# Mutating a minibinder against the FlgA C-terminal domain

The target was the flagella basal body P-ring formation protein FlgA C-terminal domain-containing protein, from Sphingomonadales.

Target sequence: MAQAQFADPADIDLAVAQFTGLPIGAEGGARQLTDRRLRLARCNTPLALSWHGSARANVVVECPDRGGWRIFVPVREAQREQVASEAPLVSRGDSVSVAVAGPGFTVSQVGEAMDSGAAGEWVRVRIAGRRDVLRARVERPGVVVLPLS

Starting binder: HLKERWVTLRETVDVKDPKEMRALRKKLLKMGASPSTAQMIMRIAIQLAGDGTRVRIEFRAKLQ

Here is the predicted structure of the unmutated complex.
């Protein structure tokens, strides 16, 4: 209800992440989330996004309404390689593959994630047929890896 | 011009069936796994099965 007069910063964040193809905060993506205190007029048309400048240092987010607005969203300097993702690849309650990997091999079993996690994060899992809760590292969507010990 | 190629064994194995476990070991050795690697795979399979009987194995070997 309270957002009727102002653009929702979360919609701006979503649009920028979709436009860059990278999460907010990632190299090559927007540097940070849109300030939640920002008071921009609600936009009644789809936001227009474009790269600013030849170096693509900013994304321009424009509301094309009459009397609309433009903002410049700084982009993190990128090595177009993304080593960490901020978006969860595994959510609590998901059925996941729990794998032990070694040189040239993988052994896996179905399990359930007990936490949400992005790539490289540790989550608790429970493997089918076992009672204990283990910690595994998120490797890719729906796949977590237990360390060899 | 030749590419490097990989051959992959993908099996679900019943860890409670000695015939299946012996067959898995033989297949791994034929594909070039060392005896220690084959033993490690079999030990991990038993551990991941828990109370269940079946686990998935994937082993990749370089085709020569």
């Amino acid at each position: 209800m309270a957002q009727a007069q102002f653009a929702d910063p979360a919609d701006i964040d979503l649009a920028v992440a979709q436009f860059t193809g990278l999460p907010i905060g990632a190299e090559g993506g927007a540097r940070q989330l849109t300030d939640r205190r920002l008071r921009l007029a609600r936009c009644n048309t789809p936001l227009a996004l474009s790269w600013h400048g030849s170096a693509r240092a900013n994304v321009v987010v424009e509301c094309p309404d009459r009397g609309g607005w433009r903002i410049f969203v700084p982009v993190r300097e990128a090595q177009r390689e993304q080593v960490a993702s901020e978006a969860p690849l595994v959510s609590r309650g998901d059925s996941v593959s729990v794998a032990v990997a070694g040189p040239g091999f993988t052994v896996s079993q179905v399990g359930e994630a007990m936490d949400s996690g992005a790539a490289g994060e540790w989550v608790r899992v429970r493997i089918a047929g076992r009672r204990d809760v283990l910690r595994a590292r998120v490797e890719r969507p729906g796949v977590v890896v237990l360390p060899l010990s | 011009h030749l590419k490097e190629r990989w051959v992959t064994l993908r099996e679900t194995v019943d860890v409670k069936d000695p015939k299946e476990m012996r067959a898995l070991r033989k297949k791994l050795l034929k594909m070039g796994a060392s005896p220690s690697t084959a033993q490690m795979i079999m030990r991990i399979a038993i551990q991941l099965a828990g109370d269940g009987t079946r686990v998935r194995i994937e082993f990749r070997a370089k085709l020569q």

All structures and outcomes here were computed, not measured in an experiment.

## Step 1: L2->R, Q47->F and D51->N

In the starting binder, loop residue L2 had no lasting contact with the target. Q47, on helix 2, hydrogen-bonded through its backbone to target R130, while loop residue D51 rested against target G129 and shared a backbone bond with it.

The binder carrying these mutations was predicted to outperform the starting design. It became the template, the best design so far and the base for further mutations. Both backbone bonds survived, N51 stopped packing against G129, and F47 settled against target R130 and L134. That ring plausibly helped, though it was not tested alone.

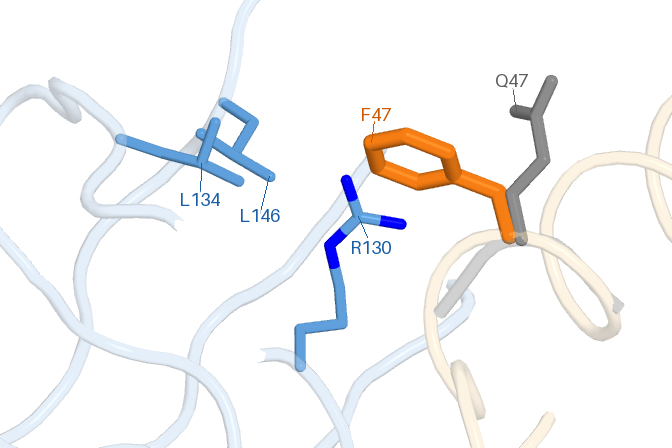
Q47->F, with the old side chain in gray, the new one in orange and target R130, L134 and L146 in blue. Here and below, any dashes link polar atoms that lie close in one sampled model; the description keeps to bonds found in a majority of the models.

## Step 2: F47->M and F59->L

Two binder rings were replaced: F47, which lay against target R130 and L134, and F59 on strand 2, which covered target G104 and F105.

Predicted binding was greatly diminished, and the template stayed. M47 kept only its backbone bond, and L59 reached only F105. New contacts from binder I44 and L48 apparently could not make up for two broad aromatic surfaces.

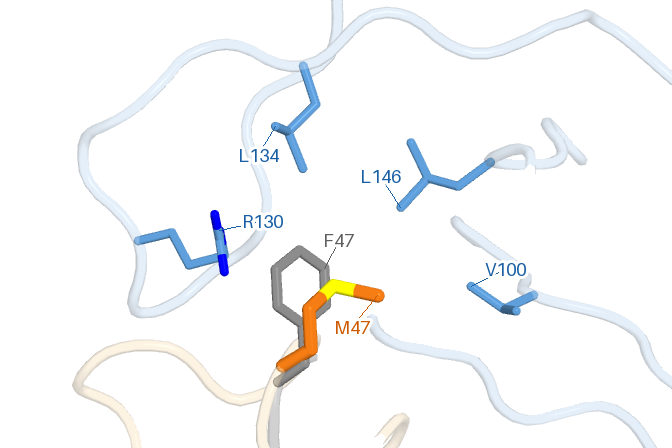
F47->M beside target V100, R130, L134 and L146.

## Step 3: T37->V, T53->L and E58->D

T37, on helix 2, touched target F105, and loop residue T53 had no regular partner. E58, on strand 2, paired its backbone with that of target T106.

With these mutations, the modelled affinity fell, so none was kept. V37 and D58 made the same contacts as before and L53 found none, which left the decline unexplained.

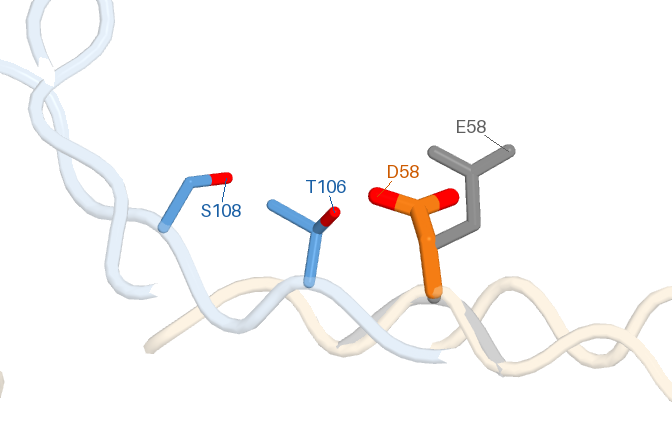
E58->D near target T106 and S108, with the old binder laid onto the new pose.

## Step 4: F47->M, E58->S and R60->Q

F47 leaned on target R130 and L134. Along strand 2, E58 and R60 formed backbone bonds with target T106 and G104.

In simulations of the complex, this variant was predicted to bind less favorably than the template, and it was dropped. Both strand bonds held, but methionine again lost the ring's packing, making position 47 the likeliest cause.

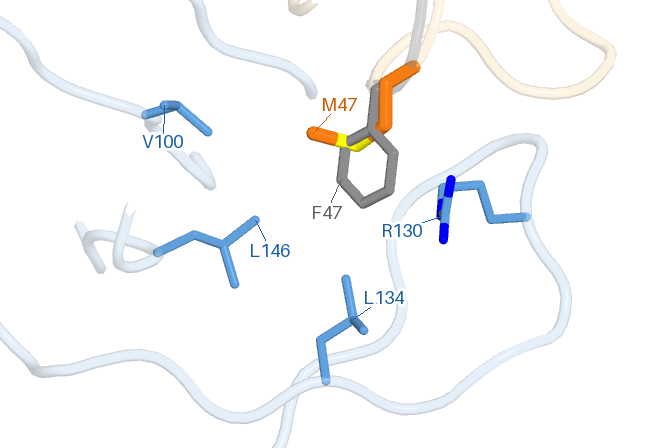
F47->M with target V100, R130, L134 and L146.

## Step 5: M40->A, I44->F and A45->S

All three sat on helix 2. M40 touched target F105, I44 nestled among target V100, F105 and V107, and A45 grazed V107.

The computed effect on binding was severely detrimental, and the variant was discarded. It could not be placed reliably on the target, so its contacts were unknown. Shrinking one side chain while enlarging its neighbor may have spoiled the helix's fit to this hydrophobic patch.

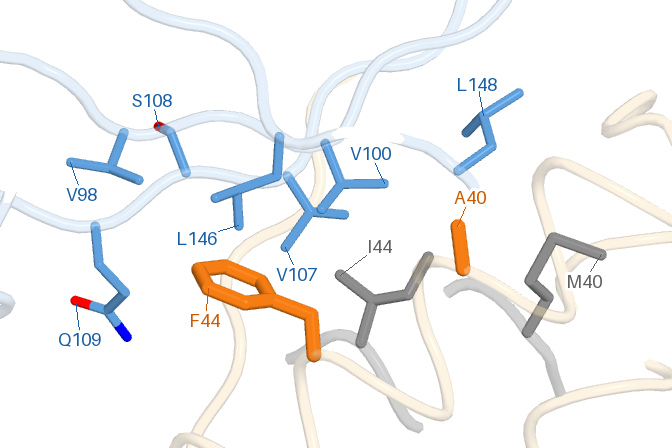
I44->F and M40->A, with target residues including V100, V107 and L148.

## Step 6: L48->V and R56->Q

L48 reached from helix 2 to target V100, V107 and S108. R56, on strand 2, paired with the backbone of S108.

This binder was predicted to underperform the template and was set aside. Q56 kept the backbone bond, but V48 touched only target Q109, and binder F59 lost target F105. Valine was probably too short to fill leucine's place.

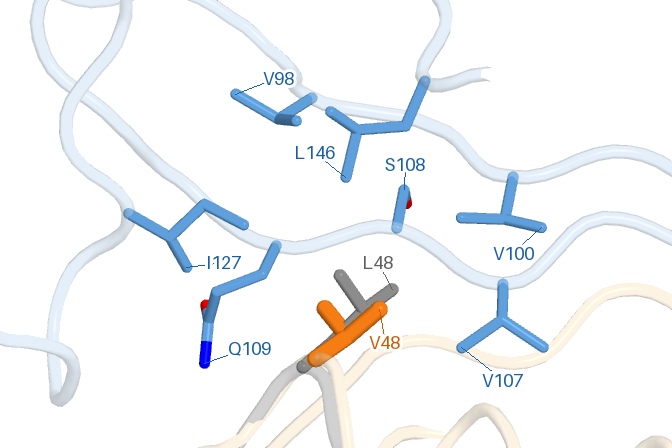
L48->V amid target residues including V100, V107, S108 and Q109.

## Step 7: L48->E and I57->T

L48 on helix 2 and I57 on strand 2 converged on target V107, with L48 also touching target V100 and S108.

Predicted binding was sharply reduced, and neither mutation was retained. No trustworthy arrangement of the complex emerged. Burying a charge and a hydroxyl against valines would be costly, since both would give up water without gaining a polar partner.

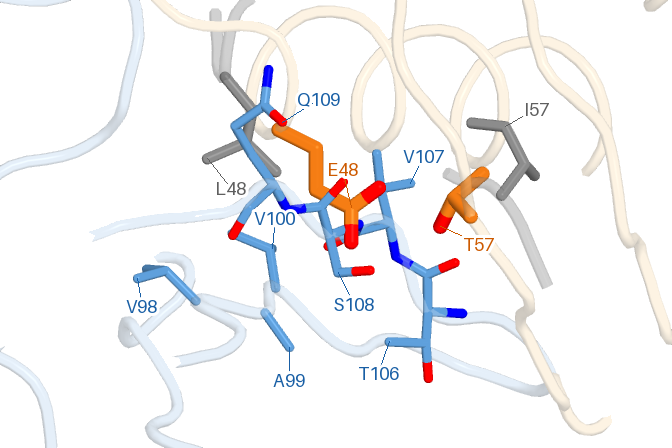
L48->E and I57->T laid onto the earlier design's pose, near target residues including V100, V107 and S108.

## Step 8: V55->H and R56->L

On strand 2, V55 lay against target V107 and Q109, next to the backbone bond between R56 and target S108.

With this pair, the expected affinity fell steeply, leaving the template in place. H55 hydrogen-bonded to Q109 and the S108 backbone, while the L56 backbone switched to Q109. Binder R54 and R60 lost their bonds, and I57 came off V107. The new polar contacts seemed to come at the price of the strand's alignment.

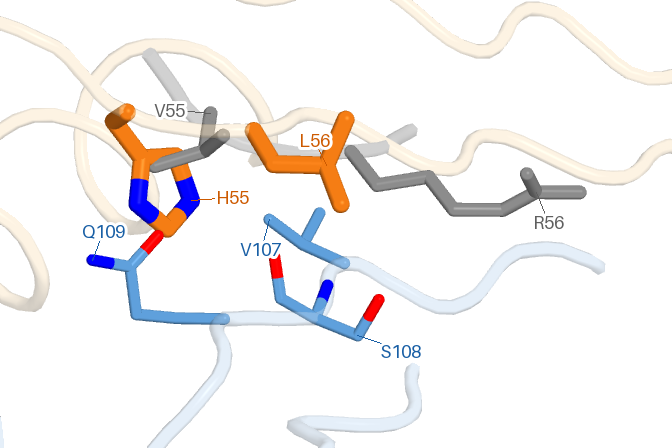
V55->H and R56->L beside target V107, S108 and Q109.

## Step 9: F47->I, R54->E and R60->Q

F47 covered target R130 and L134. Loop residue R54 and strand residue R60 used their backbones to bond with target Q109 and G104.

In the modelled complex, this variant was expected to bind less favorably than the template, and it went no further. All three positions kept their backbone bonds, but I47 lacked the ring's packing. That loss may explain the result, though removing two positive charges and adding a negative one could also have mattered.

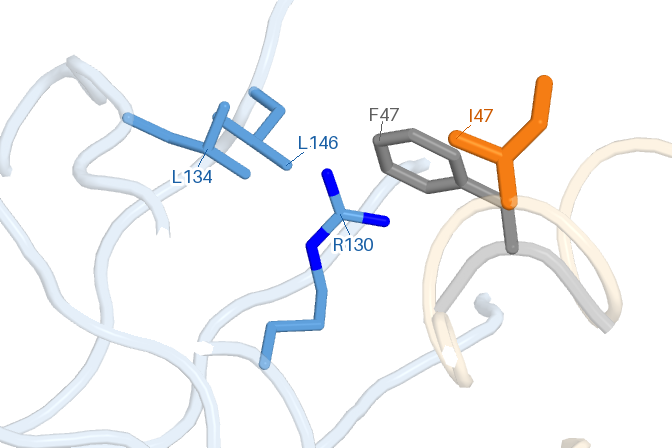
F47->I with target R130, L134 and L146.

## Step 10: F47->W, I57->N and E58->L

F47 met target R130 and L134, while on strand 2, I57 touched target V107 and E58 paired with target T106.

The predicted effect was strongly detrimental, so the template stood. W47 kept the ring contacts and added target L146, but N57 and L58 both bonded to target S108, and binder L48 lost V100 and S108. A shifted strand, with polar asparagine replacing a hydrophobic anchor, probably outweighed anything the larger ring offered.

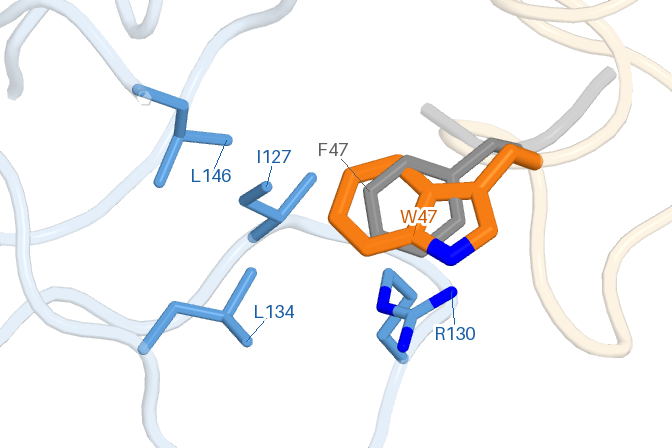
F47->W beside target I127, R130, L134 and L146.

## Step 11: A45->Q, I57->F and R60->Y

Helix residue A45 only brushed target V107, whereas strand residue I57 sat against it. R60 paired with the backbone of target G104.

The binder carrying these mutations was predicted to fall far short of the template and was dropped. Q45 still brushed V107, F57 rested on it and Y60 touched target T106, but the backbone bonds at binder positions 56, 58 and 60 vanished. The extra bulk may have pried the strands apart.

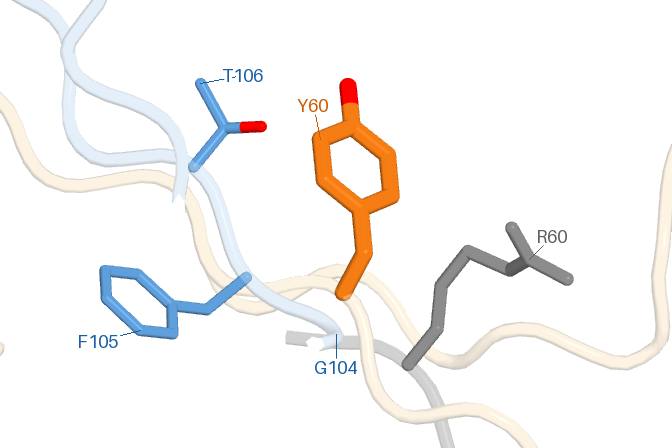
R60->Y near target G104, F105 and T106.

## Step 12: M40->V, A45->V and F47->Y

Along helix 2, M40 contacted target F105, A45 skimmed target V107, and F47 lay on target R130 and L134.

Computed binding was much diminished, and nothing was carried forward. Y47 preserved the ring contacts, V45 pressed against V107, and V40 hardly reached F105. Lost reach at 40, crowding at 45 or valine's poor fit to helices could each have contributed.

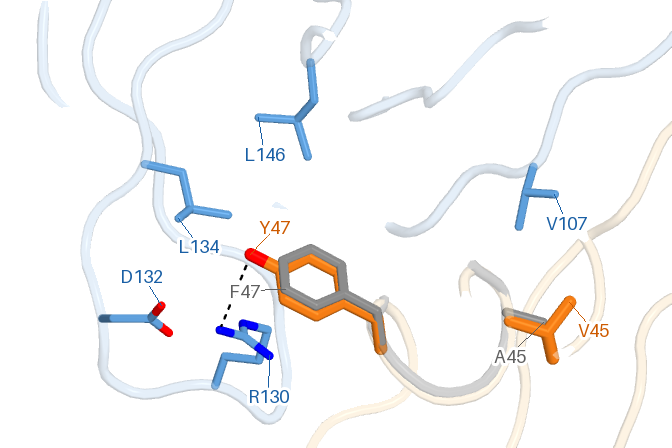
F47->Y and A45->V, with target residues including V107, R130 and L134.

## Step 13: F47->L and K62->R

F47 packed against target R130 and L134, while K62, further along strand 2, had no stable target contact.

With these mutations, predicted affinity fell, and the template remained. R62 found no partner either, and L47 kept only its backbone bond. Like methionine and isoleucine, leucine failed to reproduce the ring's contacts, suggesting that hydrophobicity alone was insufficient here.

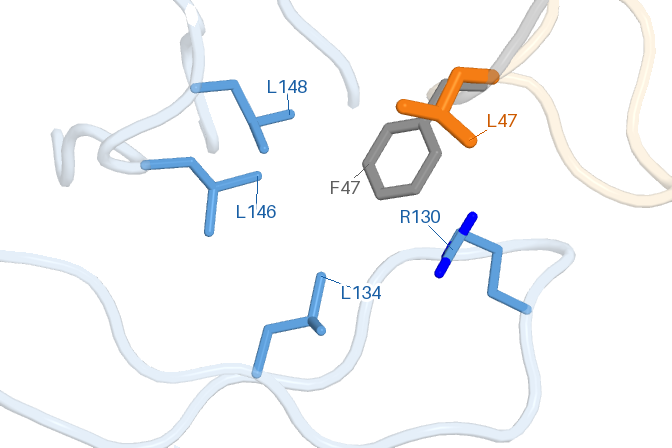
F47->L beside target R130, L134, L146 and L148.

## Step 14: I44->T and R54->P

Helix residue I44 touched target V100, F105 and V107, and the backbone of loop residue R54 bonded to target Q109.

Simulations predicted that this variant would bind about as favorably as the template, which stayed in place. T44 lost F105 but held both valines. P54 kept the Q109 bond, binder L48 and T53 added their own, and N51 packed against target G129. Gains around the loop may have offset a loss on the helix.

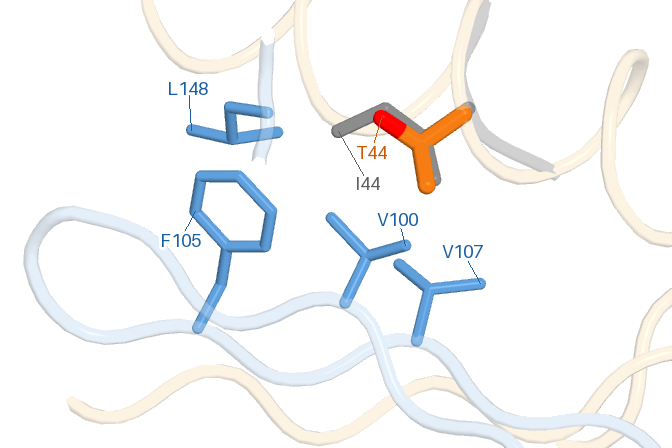
I44->T with target V100, F105, V107 and L148.

## Step 15: M40->W, N51->L and R56->L

M40 rested on target F105. N51 in the loop and R56 on strand 2 made backbone bonds with target G129 and S108.

The modelled effect was detrimental, and the mutations were left behind. Both bonds persisted and L51 added packing against G129, but W40 had no lasting target contact. Tryptophan perhaps could not fit where flexible methionine had.

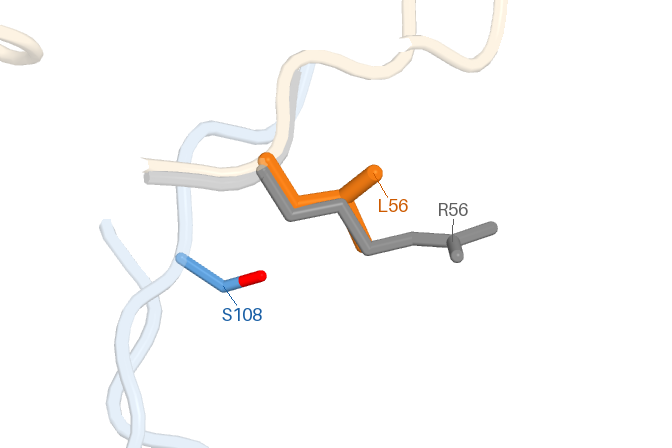
R56->L next to target S108.

## Step 16: V15->A and R54->P

Both residues lay in binder loops. V15 had no consistent target contact, and the R54 backbone bonded to target Q109.

This binder was predicted to outperform the template, and both mutations were kept. P54 only grazed Q109, but the backbones of binder L48 and T53 bonded to it, and that of A49 bonded to target R130. Binder F47, L48 and F59 lost packing against target R130, V100 and F105, respectively. Both variants containing P54 gained the same Q109 bonds, so proline probably favored a useful loop shape, although a contribution from A15 could not be excluded.

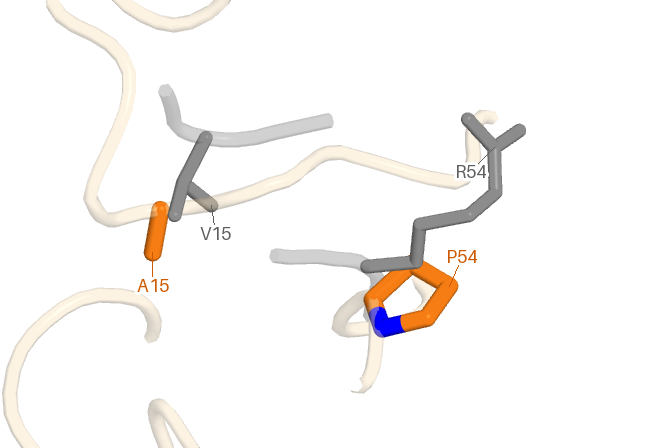
R54->P and V15->A, with no target residue close enough to be drawn.

## The design with L2->R, V15->A, Q47->F, D51->N and R54->P

The best design came from step 16 and included the mutations of step 1. It was predicted to bind far better than the starting binder, with a confidently modelled interface.

Final binder: HRKERWVTLRETVDAKDPKEMRALRKKLLKMGASPSTAQMIMRIAIFLAGNGTPVRIEFRAKLQ

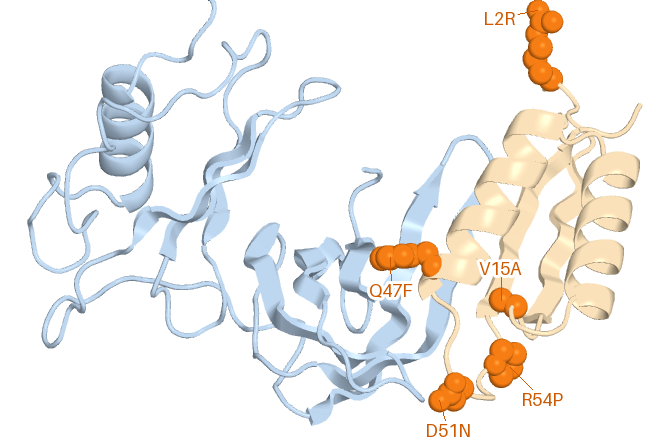
The whole final complex, with the target in pale blue, the binder in pale orange and the mutated side chains as orange spheres.

## What this target wants from a binder

The predictions favored a strand paired with the target's own, with binder positions 56, 58 and 60 bonded to target S108, T106 and G104. These were backbone bonds that survived several side chain swaps, but every variant seen to disrupt them fared much worse.

Beside that strand, the models favored well-sized hydrophobic side chains. Binder M40, I41 and I44, together with T37, covered target F105, while I44, L48 and I57 gathered around target V107. Threonine at 44 was tolerated alongside P54, but every variant that changed M40, A45, L48 or I57 lost ground, always with other mutations present.

Phenylalanine was favored at 47, although the final model retained only its backbone bond, so ring packing may not be the whole explanation. Proline at 54 accompanied a network of hydrogen bonds from binder L48, A49, N51 and T53 to target Q109 and A128 through R130.

The predictions argued against non-aromatic replacements at 47, shorter or charged residues at 48, polar or bulky ones at 57, and large changes of size at 40, as well as any new contact bought at the expense of strand pairing.